# Designing a minibinder against bacterial single-stranded DNA-binding protein

The target was bacterial single-stranded DNA-binding protein.

Target sequence: MAGLNKVILIGNLGKDPEVRYTPDGTAVATFSIATSDEWSDKNTGEKKERTEWHRIVAFRRLGEICGEYLSKGRQVYIEGRLQTREWDDKEGKKRYTTEIVANQMLMLGPKGSTSTAGSSNYSSGPPTADQSGPQHPEPEDDDIPF

Starting binder sequence: SPENEELVAEIRAAMRAIEALLEQDNPEAEREARRILRALARRLGNSALVIVQVNPDGRVRRLRYRKGPDDEEDD

Predicted starting complex, target first:
Amino acid sequence: MAGLNKVILIGNLGKDPEVRYTPDGTAVATFSIATSDEWSDKNTGEKKERTEWHRIVAFRRLGEICGEYLSKGRQVYIEGRLQTREWDDKEGKKRYTTEIVANQMLMLGPKGSTSTAGSSNYSSGPPTADQSGPQHPEPEDDDIPF
Amino acid sequence: SPENEELVAEIRAAMRAIEALLEQDNPEAEREARRILRALARRLGNSALVIVQVNPDGRVRRLRYRKGPDDEEDD
């Protein structure tokens, strides 16, 4: 029995996607989306909020479409799988980058209303450590365990 | 929240149904998939939805809905 590796997210883009092409012409789009949790501190009643950033990678036609339709602030639904890459930094230290390889995308948003959209603009952007190492130039059929 | 969980379940059900229909590669199934996407857009209050799905064999399907002048997705 194979394991399950599934990620489902609804969140907002912090910046426009970056789209790159491998030497053999494969599109690779990268972008980050933010999700927020809110709760009240039980002891103080103080409102708390935590924002989590998720690095998304999309290949081939999906990557091209993400670059075409998505932009900073857009709310999206993403399904995909986790993938962690190991790499060495300039000092030889081991670093790890966890990404979500998308296989489904649904662009959301209240375009029909444009009113009262809860502000979830995360202009500070994701941590830059996610750009380290080579871009994902390979679309991988063998890396999809479905 | 319970409302968000129900919304996610509805989106997931629609996405799975559309995926299965688009796998059939015929006009009748595509018409049904577009009907499902339109219904989802109405429930979400969205004026436009774009869905993109990658099948296990690497095939990519795109389906687009836009509210307004009754334009259909032309891909």

Every structure and outcome here was predicted by a model, and none was tested in the lab.

## The binder's first helix and first strand

The first variant carried p.Met15His, in the binder's first helix. The model could not place the starting binder on the target with confidence, so Met15 had no known partners. The mutation was predicted to weaken binding. The variant's placement was also uncertain, leaving no contacts to explain the result. The starting design remained the parent sequence, the best design so far and the basis for the next variant.

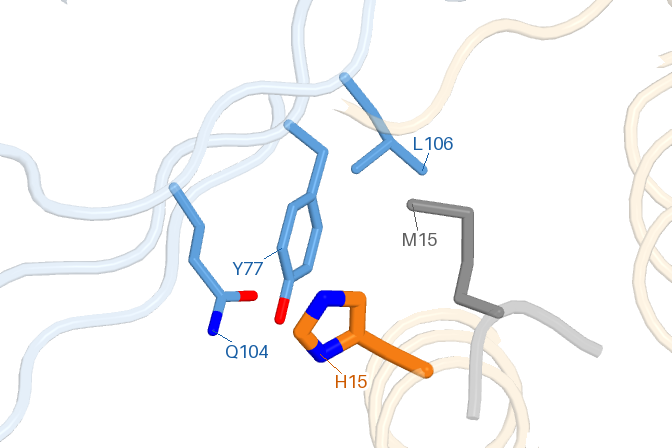
Binder mutation p.Met15His, with the old side chain in gray, the new one in orange, and target Tyr77, Gln104 and Leu106 in blue. Dashes in these pictures mark polar contacts in a single prediction; the discussion ignores those that don't recur across predictions.

In the binder's first strand, p.Ala48Val enlarged an alanine that likewise had no assignable contacts. Predicted binding stayed about the same, and the mutation was not kept. The valine only grazed target Met107 and Gly109, perhaps too lightly to matter.

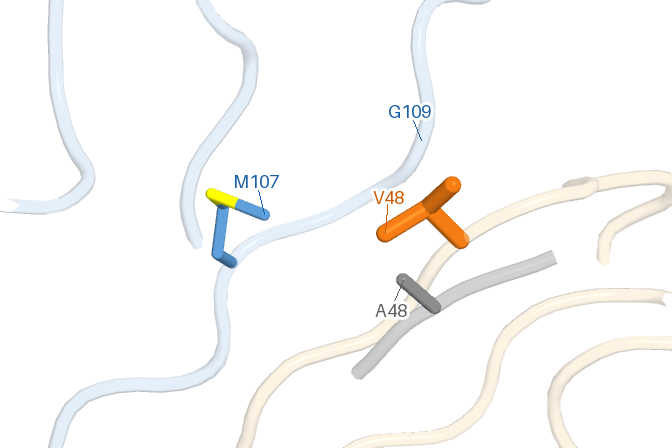
Binder mutation p.Ala48Val beside target Met107 and Gly109.

With p.Met15Ile, the binder's still unplaced methionine became a branched hydrophobic residue. This variant was less likely to bind, by the model, and was dropped. It had no reliable position on the target, though the result hinted that hydrophobicity alone was not enough at position 15.

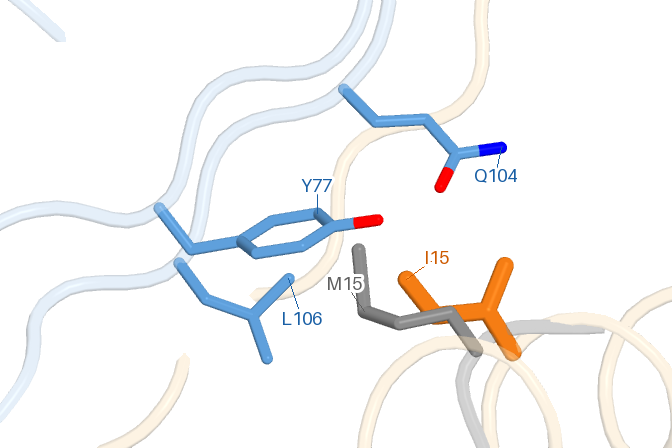
Binder mutation p.Met15Ile with target Tyr77, Gln104 and Leu106.

The variant p.Ala48Glu/p.Gln53Leu changed two residues of the first strand, neither with defined partners. It was predicted to bind more tightly and became the parent sequence. The binder now had a defined position, with Glu48 against target Met107 and Leu53 against target Gln104. Both new side chains offer nonpolar carbons that may have helped seat the strand, but neither mutation was tried alone, so neither could take the credit.

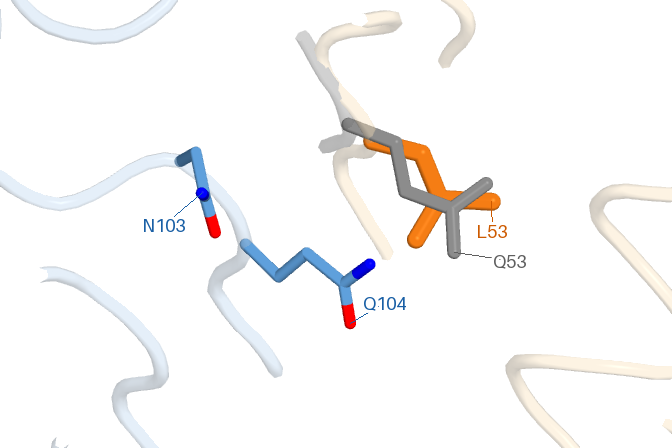
Binder mutation p.Gln53Leu near target Asn103 and Gln104.

## Around the target's Gly109 and Ile10

In the loop before the binder's first strand, p.Asn46Thr replaced an asparagine resting on target Gly109. The variant was about level with the parent sequence by the score and was set aside. Thr46 hydrogen-bonded to the backbone of Gly109, and the backbone of binder Glu48 did so too. These added bonds brought no clear benefit, possibly because they merely replaced bonds to water.

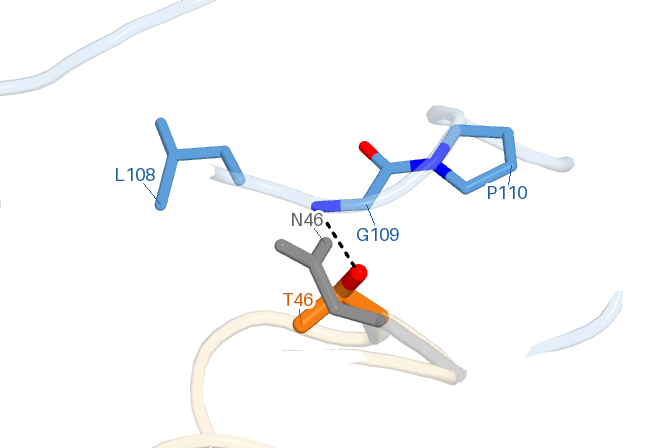
Binder mutation p.Asn46Thr with target Leu108, Gly109 and Pro110, the old binder overlaid on the new pose.

In the first helix, p.Leu7Asn put a polar side chain in place of a leucine that lay against target Ile10. The mutation was predicted to strengthen binding greatly and was carried forward. Asn7 made no consistent target contact, but binder Val8 took over at Ile10. Farther away, binder Gly45 and Ser47 formed backbone hydrogen bonds with target Gly112 and Pro110, respectively. Removing the leucine may have let the whole binder settle into a better fit.

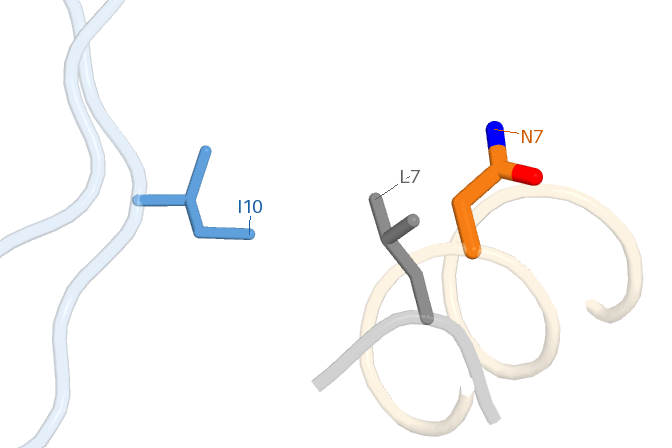
Binder mutation p.Leu7Asn and target Ile10.

## The strand pairing and the binder's loops

The mutation p.Val50Pro altered a first-strand valine that touched target Tyr69 and Met107 and was hydrogen-bonded to Met107, backbone to backbone. It was predicted to destabilize the complex severely and was discarded. The model could no longer place the binder reliably. Proline lacks a backbone amide hydrogen and fits poorly within strands, so it probably disrupted the pairing between the two proteins.

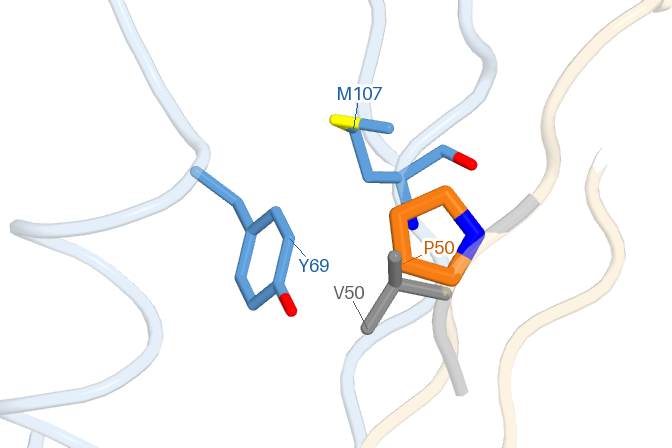
Binder mutation p.Val50Pro with target Tyr69 and Met107, the variant overlaid on the earlier design's pose.

One residue along, p.Ile51Met replaced an isoleucine that only brushed target Met105 and Leu106. The model predicted tighter binding, and Met51 joined the parent sequence. The methionine settled against Leu106, while binder Val8 replaced binder Arg12 in contact with target Tyr77. A longer, more flexible side chain probably reached a hydrophobic surface that isoleucine could not cover well.

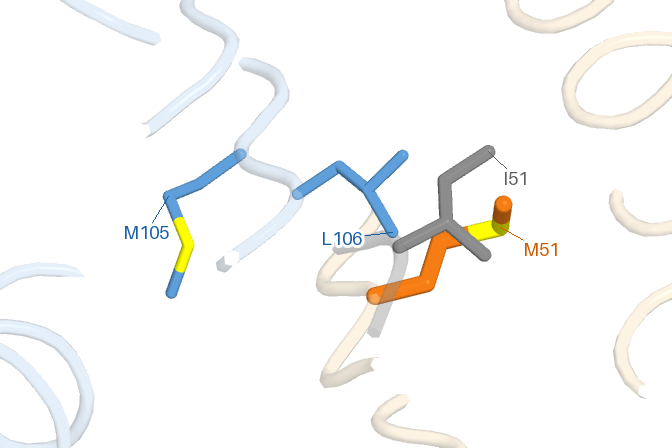
Binder mutation p.Ile51Met beside target Met105 and Leu106.

The variant p.Gly45Asn added a side chain to a loop glycine whose backbone bonded to that of target Gly112. Predicted binding hardly moved, so the glycine stayed. Asn45 made the same hydrogen bond, which suggested that this backbone contact did not depend on having glycine there.

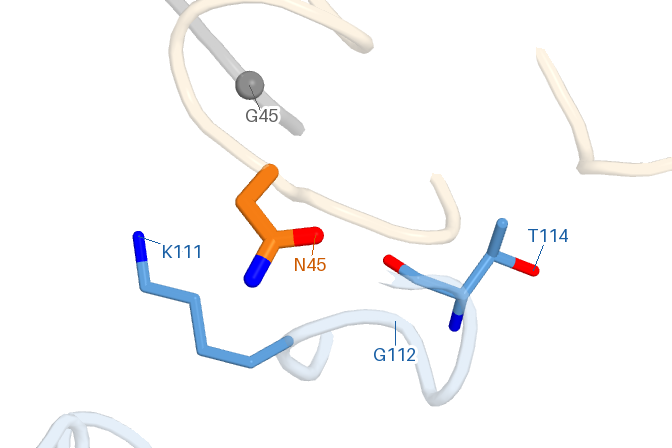
Binder mutation p.Gly45Asn near target Lys111, Gly112 and Thr114.

Toward the binder's C-terminus, p.Lys67Glu/p.Asp75Ser changed two loop residues with no lasting hold on the target. By the model, the variant was about as likely to bind as the parent sequence, which was retained. Glu67 reached target Gly112 and Ser113 and hydrogen-bonded to the latter, while Ser75 stayed unengaged. Contacts with such a presumably flexible stretch may have been worth little.

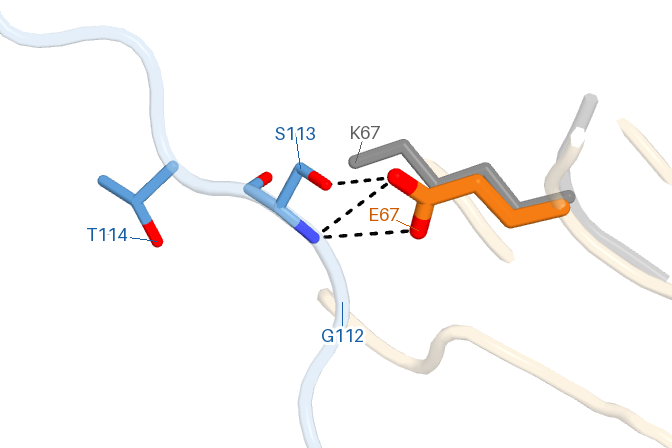
Binder mutation p.Lys67Glu with target Gly112, Ser113 and Thr114.

## The target surface around Tyr77 and Leu106

The mutation p.Met15Asp replaced the first-helix methionine, which by now lay across target Tyr77 and Gln104. The variant was predicted to bind more weakly and was not kept. Asp15 lost those contacts and sat near the negatively charged target Glu79. Lost nonpolar contact and charge repulsion probably both contributed.

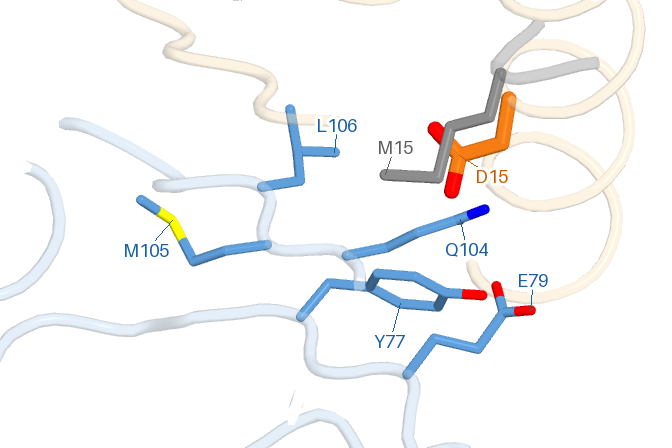
Binder mutation p.Met15Asp among target Tyr77, Glu79, Gln104, Met105 and Leu106.

In the first strand, p.Leu49Val shortened a leucine that touched target Leu106 and Leu108. The predicted stability of the complex was essentially unchanged, and the parent sequence stood. Val49 reached both leucines, and binder Asn46 gained a contact with Leu108. A smaller hydrophobic residue apparently served this patch about equally well.

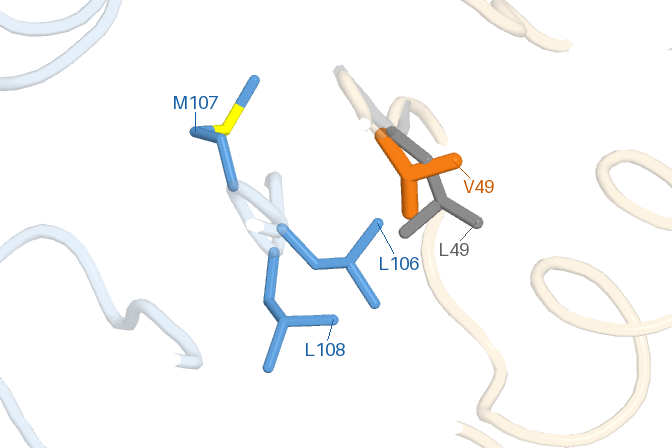
Binder mutation p.Leu49Val beside target Leu106, Met107 and Leu108.

The variant p.Glu48Gln/p.Met51Ile removed a charge and restored the starting isoleucine. Binder Glu48 had touched target Met107 and shared a backbone bond with target Gly109, while Met51 had covered target Leu106. The pair was inferior by the score and was dropped. Gln48 preserved the glutamate's contacts, but Ile51 again only skimmed target Met105 and Leu106, and binder Arg12 lost its salt bridge to target Glu79. Given the earlier single mutation at position 51, losing methionine was the likelier cause, though the glutamine's effect was not isolated.

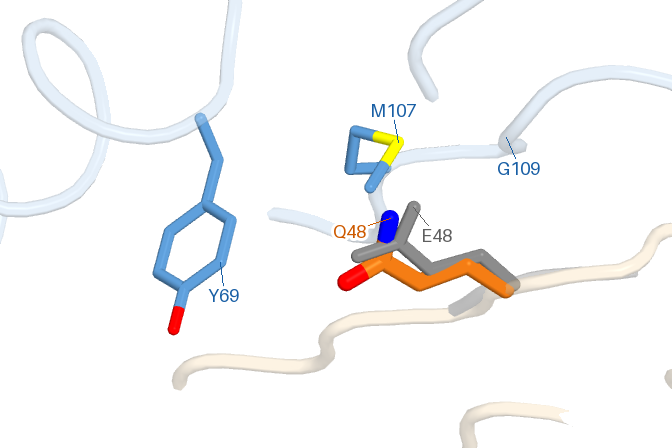
Binder mutation p.Glu48Gln with target Tyr69, Met107 and Gly109.

## Across the binder's helices and strands

In p.Leu44Glu/p.Arg64Met, the mutations fell in the second helix and second strand. The backbone of Leu44 had hydrogen-bonded to target Lys111, and Arg64 had leaned on target Tyr69. Binding was predicted to weaken sharply, and neither mutation was kept. Met64 still met Tyr69, but Glu44 made only glancing contact with Lys111. The first helix also rearranged its contacts, losing the salt bridge to target Glu79. A charge in place of leucine may have disturbed the binder's helix packing, although the two mutations could not be separated.

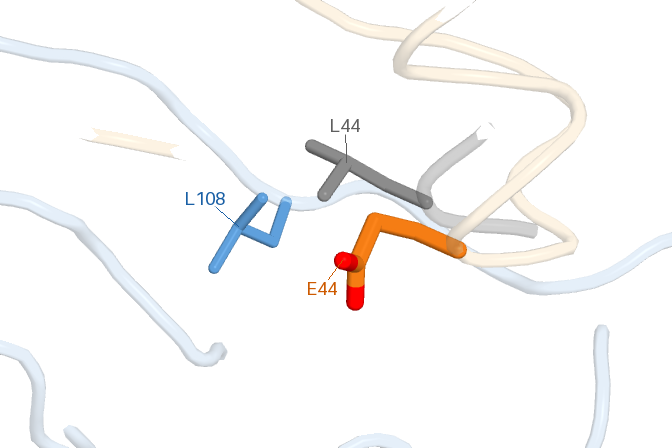
Binder mutation p.Leu44Glu and target Leu108.

The variant p.Val50Thr/p.Leu53Arg made two first-strand residues more polar: Val50, which touched target Tyr69 and Met107, and Leu53, which touched target Gln104. It was far less likely to bind, by the model, and was set aside. Thr50 kept its contact and backbone bond with Met107 but lost Tyr69, and Arg53 still lay against Gln104. Binder Glu19 came near the like-charged target Glu79, whose salt bridge to binder Arg12 disappeared. Either mutation could have been responsible, but backbone pairing seemed insufficient without suitable side chains.

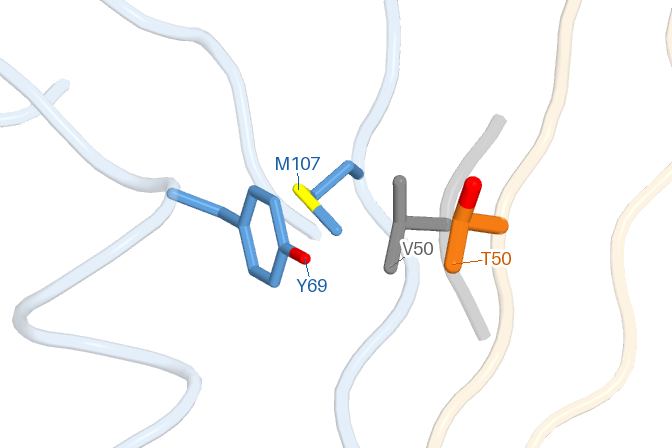
Binder mutation p.Val50Thr beside target Tyr69 and Met107.

With p.Leu49Asp/p.Leu53Phe, the leucine on target Leu106 and Leu108 became acidic, and the one on target Gln104 became aromatic. The model predicted a much less stable complex, so both leucines stayed. No dependable binding position emerged, and there were no new contacts to read. Placing a charge against the target's leucines was a plausible cause, though the bulk of phenylalanine may also have mattered.

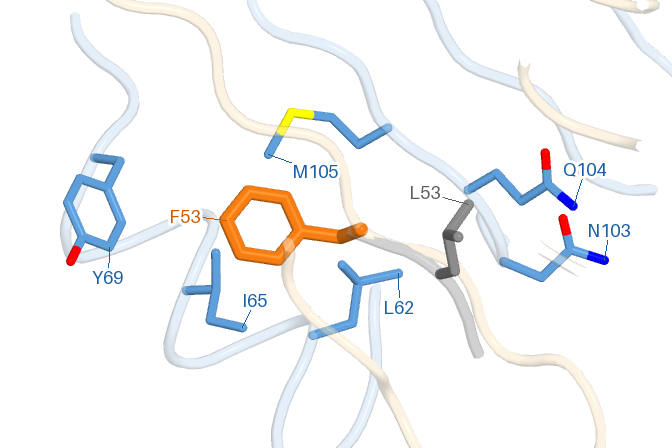
Binder mutation p.Leu53Phe with target Leu62, Ile65, Tyr69, Asn103, Gln104 and Met105.

Back in the first helix, p.Met15Val shortened the side chain that spanned target Tyr77 and Gln104. Weaker binding was predicted, and methionine was retained. Val15 reached Tyr77 but not Gln104, binder Ile11 moved from target Leu106 to target Ile10 and Leu108, and binder Glu19 approached target Glu79. Together with the histidine, isoleucine and aspartate variants, this suggested a preference for a long, flexible, nonpolar side chain.

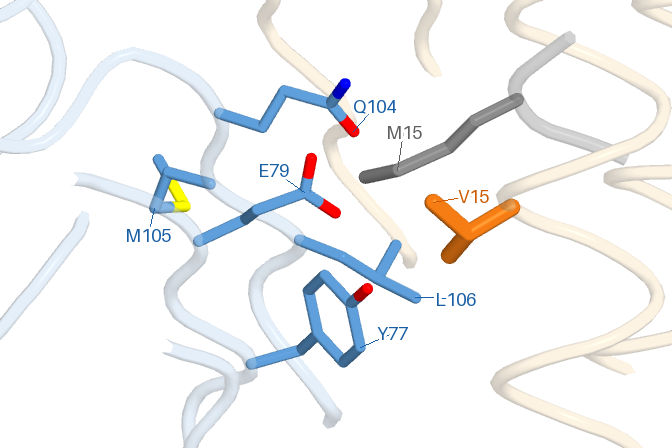
Binder mutation p.Met15Val among target Tyr77, Glu79, Gln104, Met105 and Leu106.

The variant p.Val52Tyr/p.Lys67Gln combined a strand mutation with a loop mutation. Val52 had nestled among target Leu62, Ile65 and Met105, with a backbone bond to Met105, while Lys67 had no regular partner. The variant was far inferior by the score and was discarded. Tyr52 kept the valine's contacts and added target Met107, and Gln67 brushed target Gly112 and Ser113. However, binder Val8, Arg12 and Glu48 lost their interactions with target Tyr77, Glu79 and Met107, respectively. The large ring may have nudged the binder out of position, although tyrosine was not tried alone.

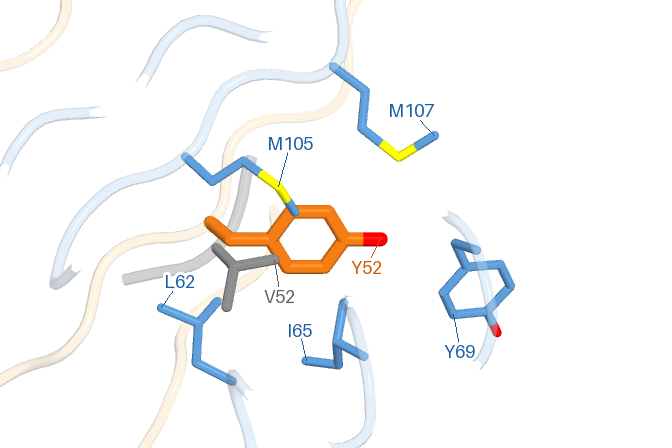
Binder mutation p.Val52Tyr with target Leu62, Ile65, Tyr69, Met105 and Met107.

In p.Arg62Ile/p.Asp75Ser, the second strand and the tail changed together. Binder Arg62 had lain on target Ile65 and Tyr69 and formed a salt bridge with target Glu68, close to the positive target Arg61. Asp75 had no persistent contact. Predicted binding was about the same, and the parent sequence was unchanged. Ile62 kept only the Ile65 contact, and Ser75 remained free. Relief from charge repulsion may have offset the lost interactions.

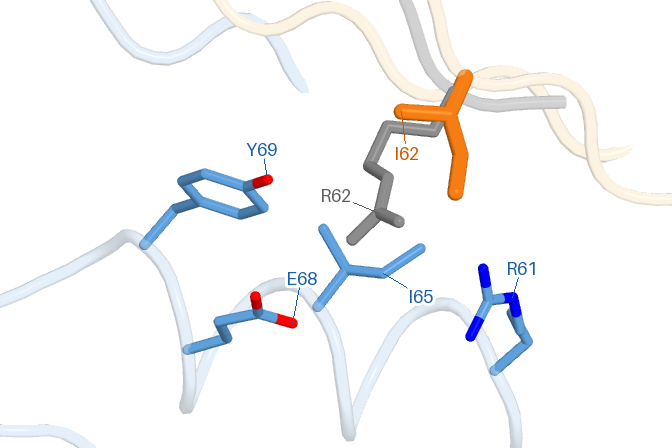
Binder mutation p.Arg62Ile near target Arg61, Ile65, Glu68 and Tyr69.

## The whole interface

The best design carried p.Leu7Asn/p.Ala48Glu/p.Ile51Met/p.Gln53Leu. It was predicted to bind far more tightly than the starting binder, and its interface was modelled with confidence.

Final binder sequence: SPENEENVAEIRAAMRAIEALLEQDNPEAEREARRILRALARRLGNSELVMVLVNPDGRVRRLRYRKGPDDEEDD

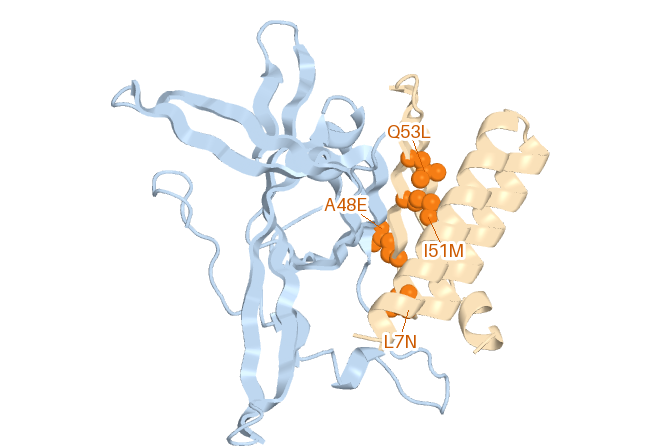
The final complex, with the target in pale blue, the binder in pale orange, and side chains that differ from the start as orange spheres.

The predictions favored a binder that extended the target's sheet. The backbones of binder Glu48, Val50, Val52 and Val54 paired with target Gly109, Met107, Met105 and Asn103, respectively, and the preceding loop continued the bonding to target Pro110 and Gly112.

On one face of that binder strand, compact hydrophobic residues at positions 50, 52 and 54 met the target helix bearing Leu62, Ile65 and Tyr69. On the other, leucine or valine suited position 49, methionine outdid isoleucine at 51 against target Leu106, and Leu53 rested on target Gln104. In the first helix, binder Val8, Ile11 and Met15 covered the surface around target Tyr77, and binder Arg12 paired with target Glu79. The model preferred methionine to every replacement tried at position 15, and it much preferred asparagine to leucine at 7.

The predictions argued against proline in the paired strand and against an acidic residue near target Glu79. They also disfavored acidic residues at binder positions 44 and 49, polar replacements at 50 and 53, and aromatic rings at 52 and 53, though that evidence came only from double mutants. Extra hydrogen bonds from loop positions 46 and 67 made little difference. Above all, the model favored an intact strand pairing flanked by nonpolar side chains of fitting size.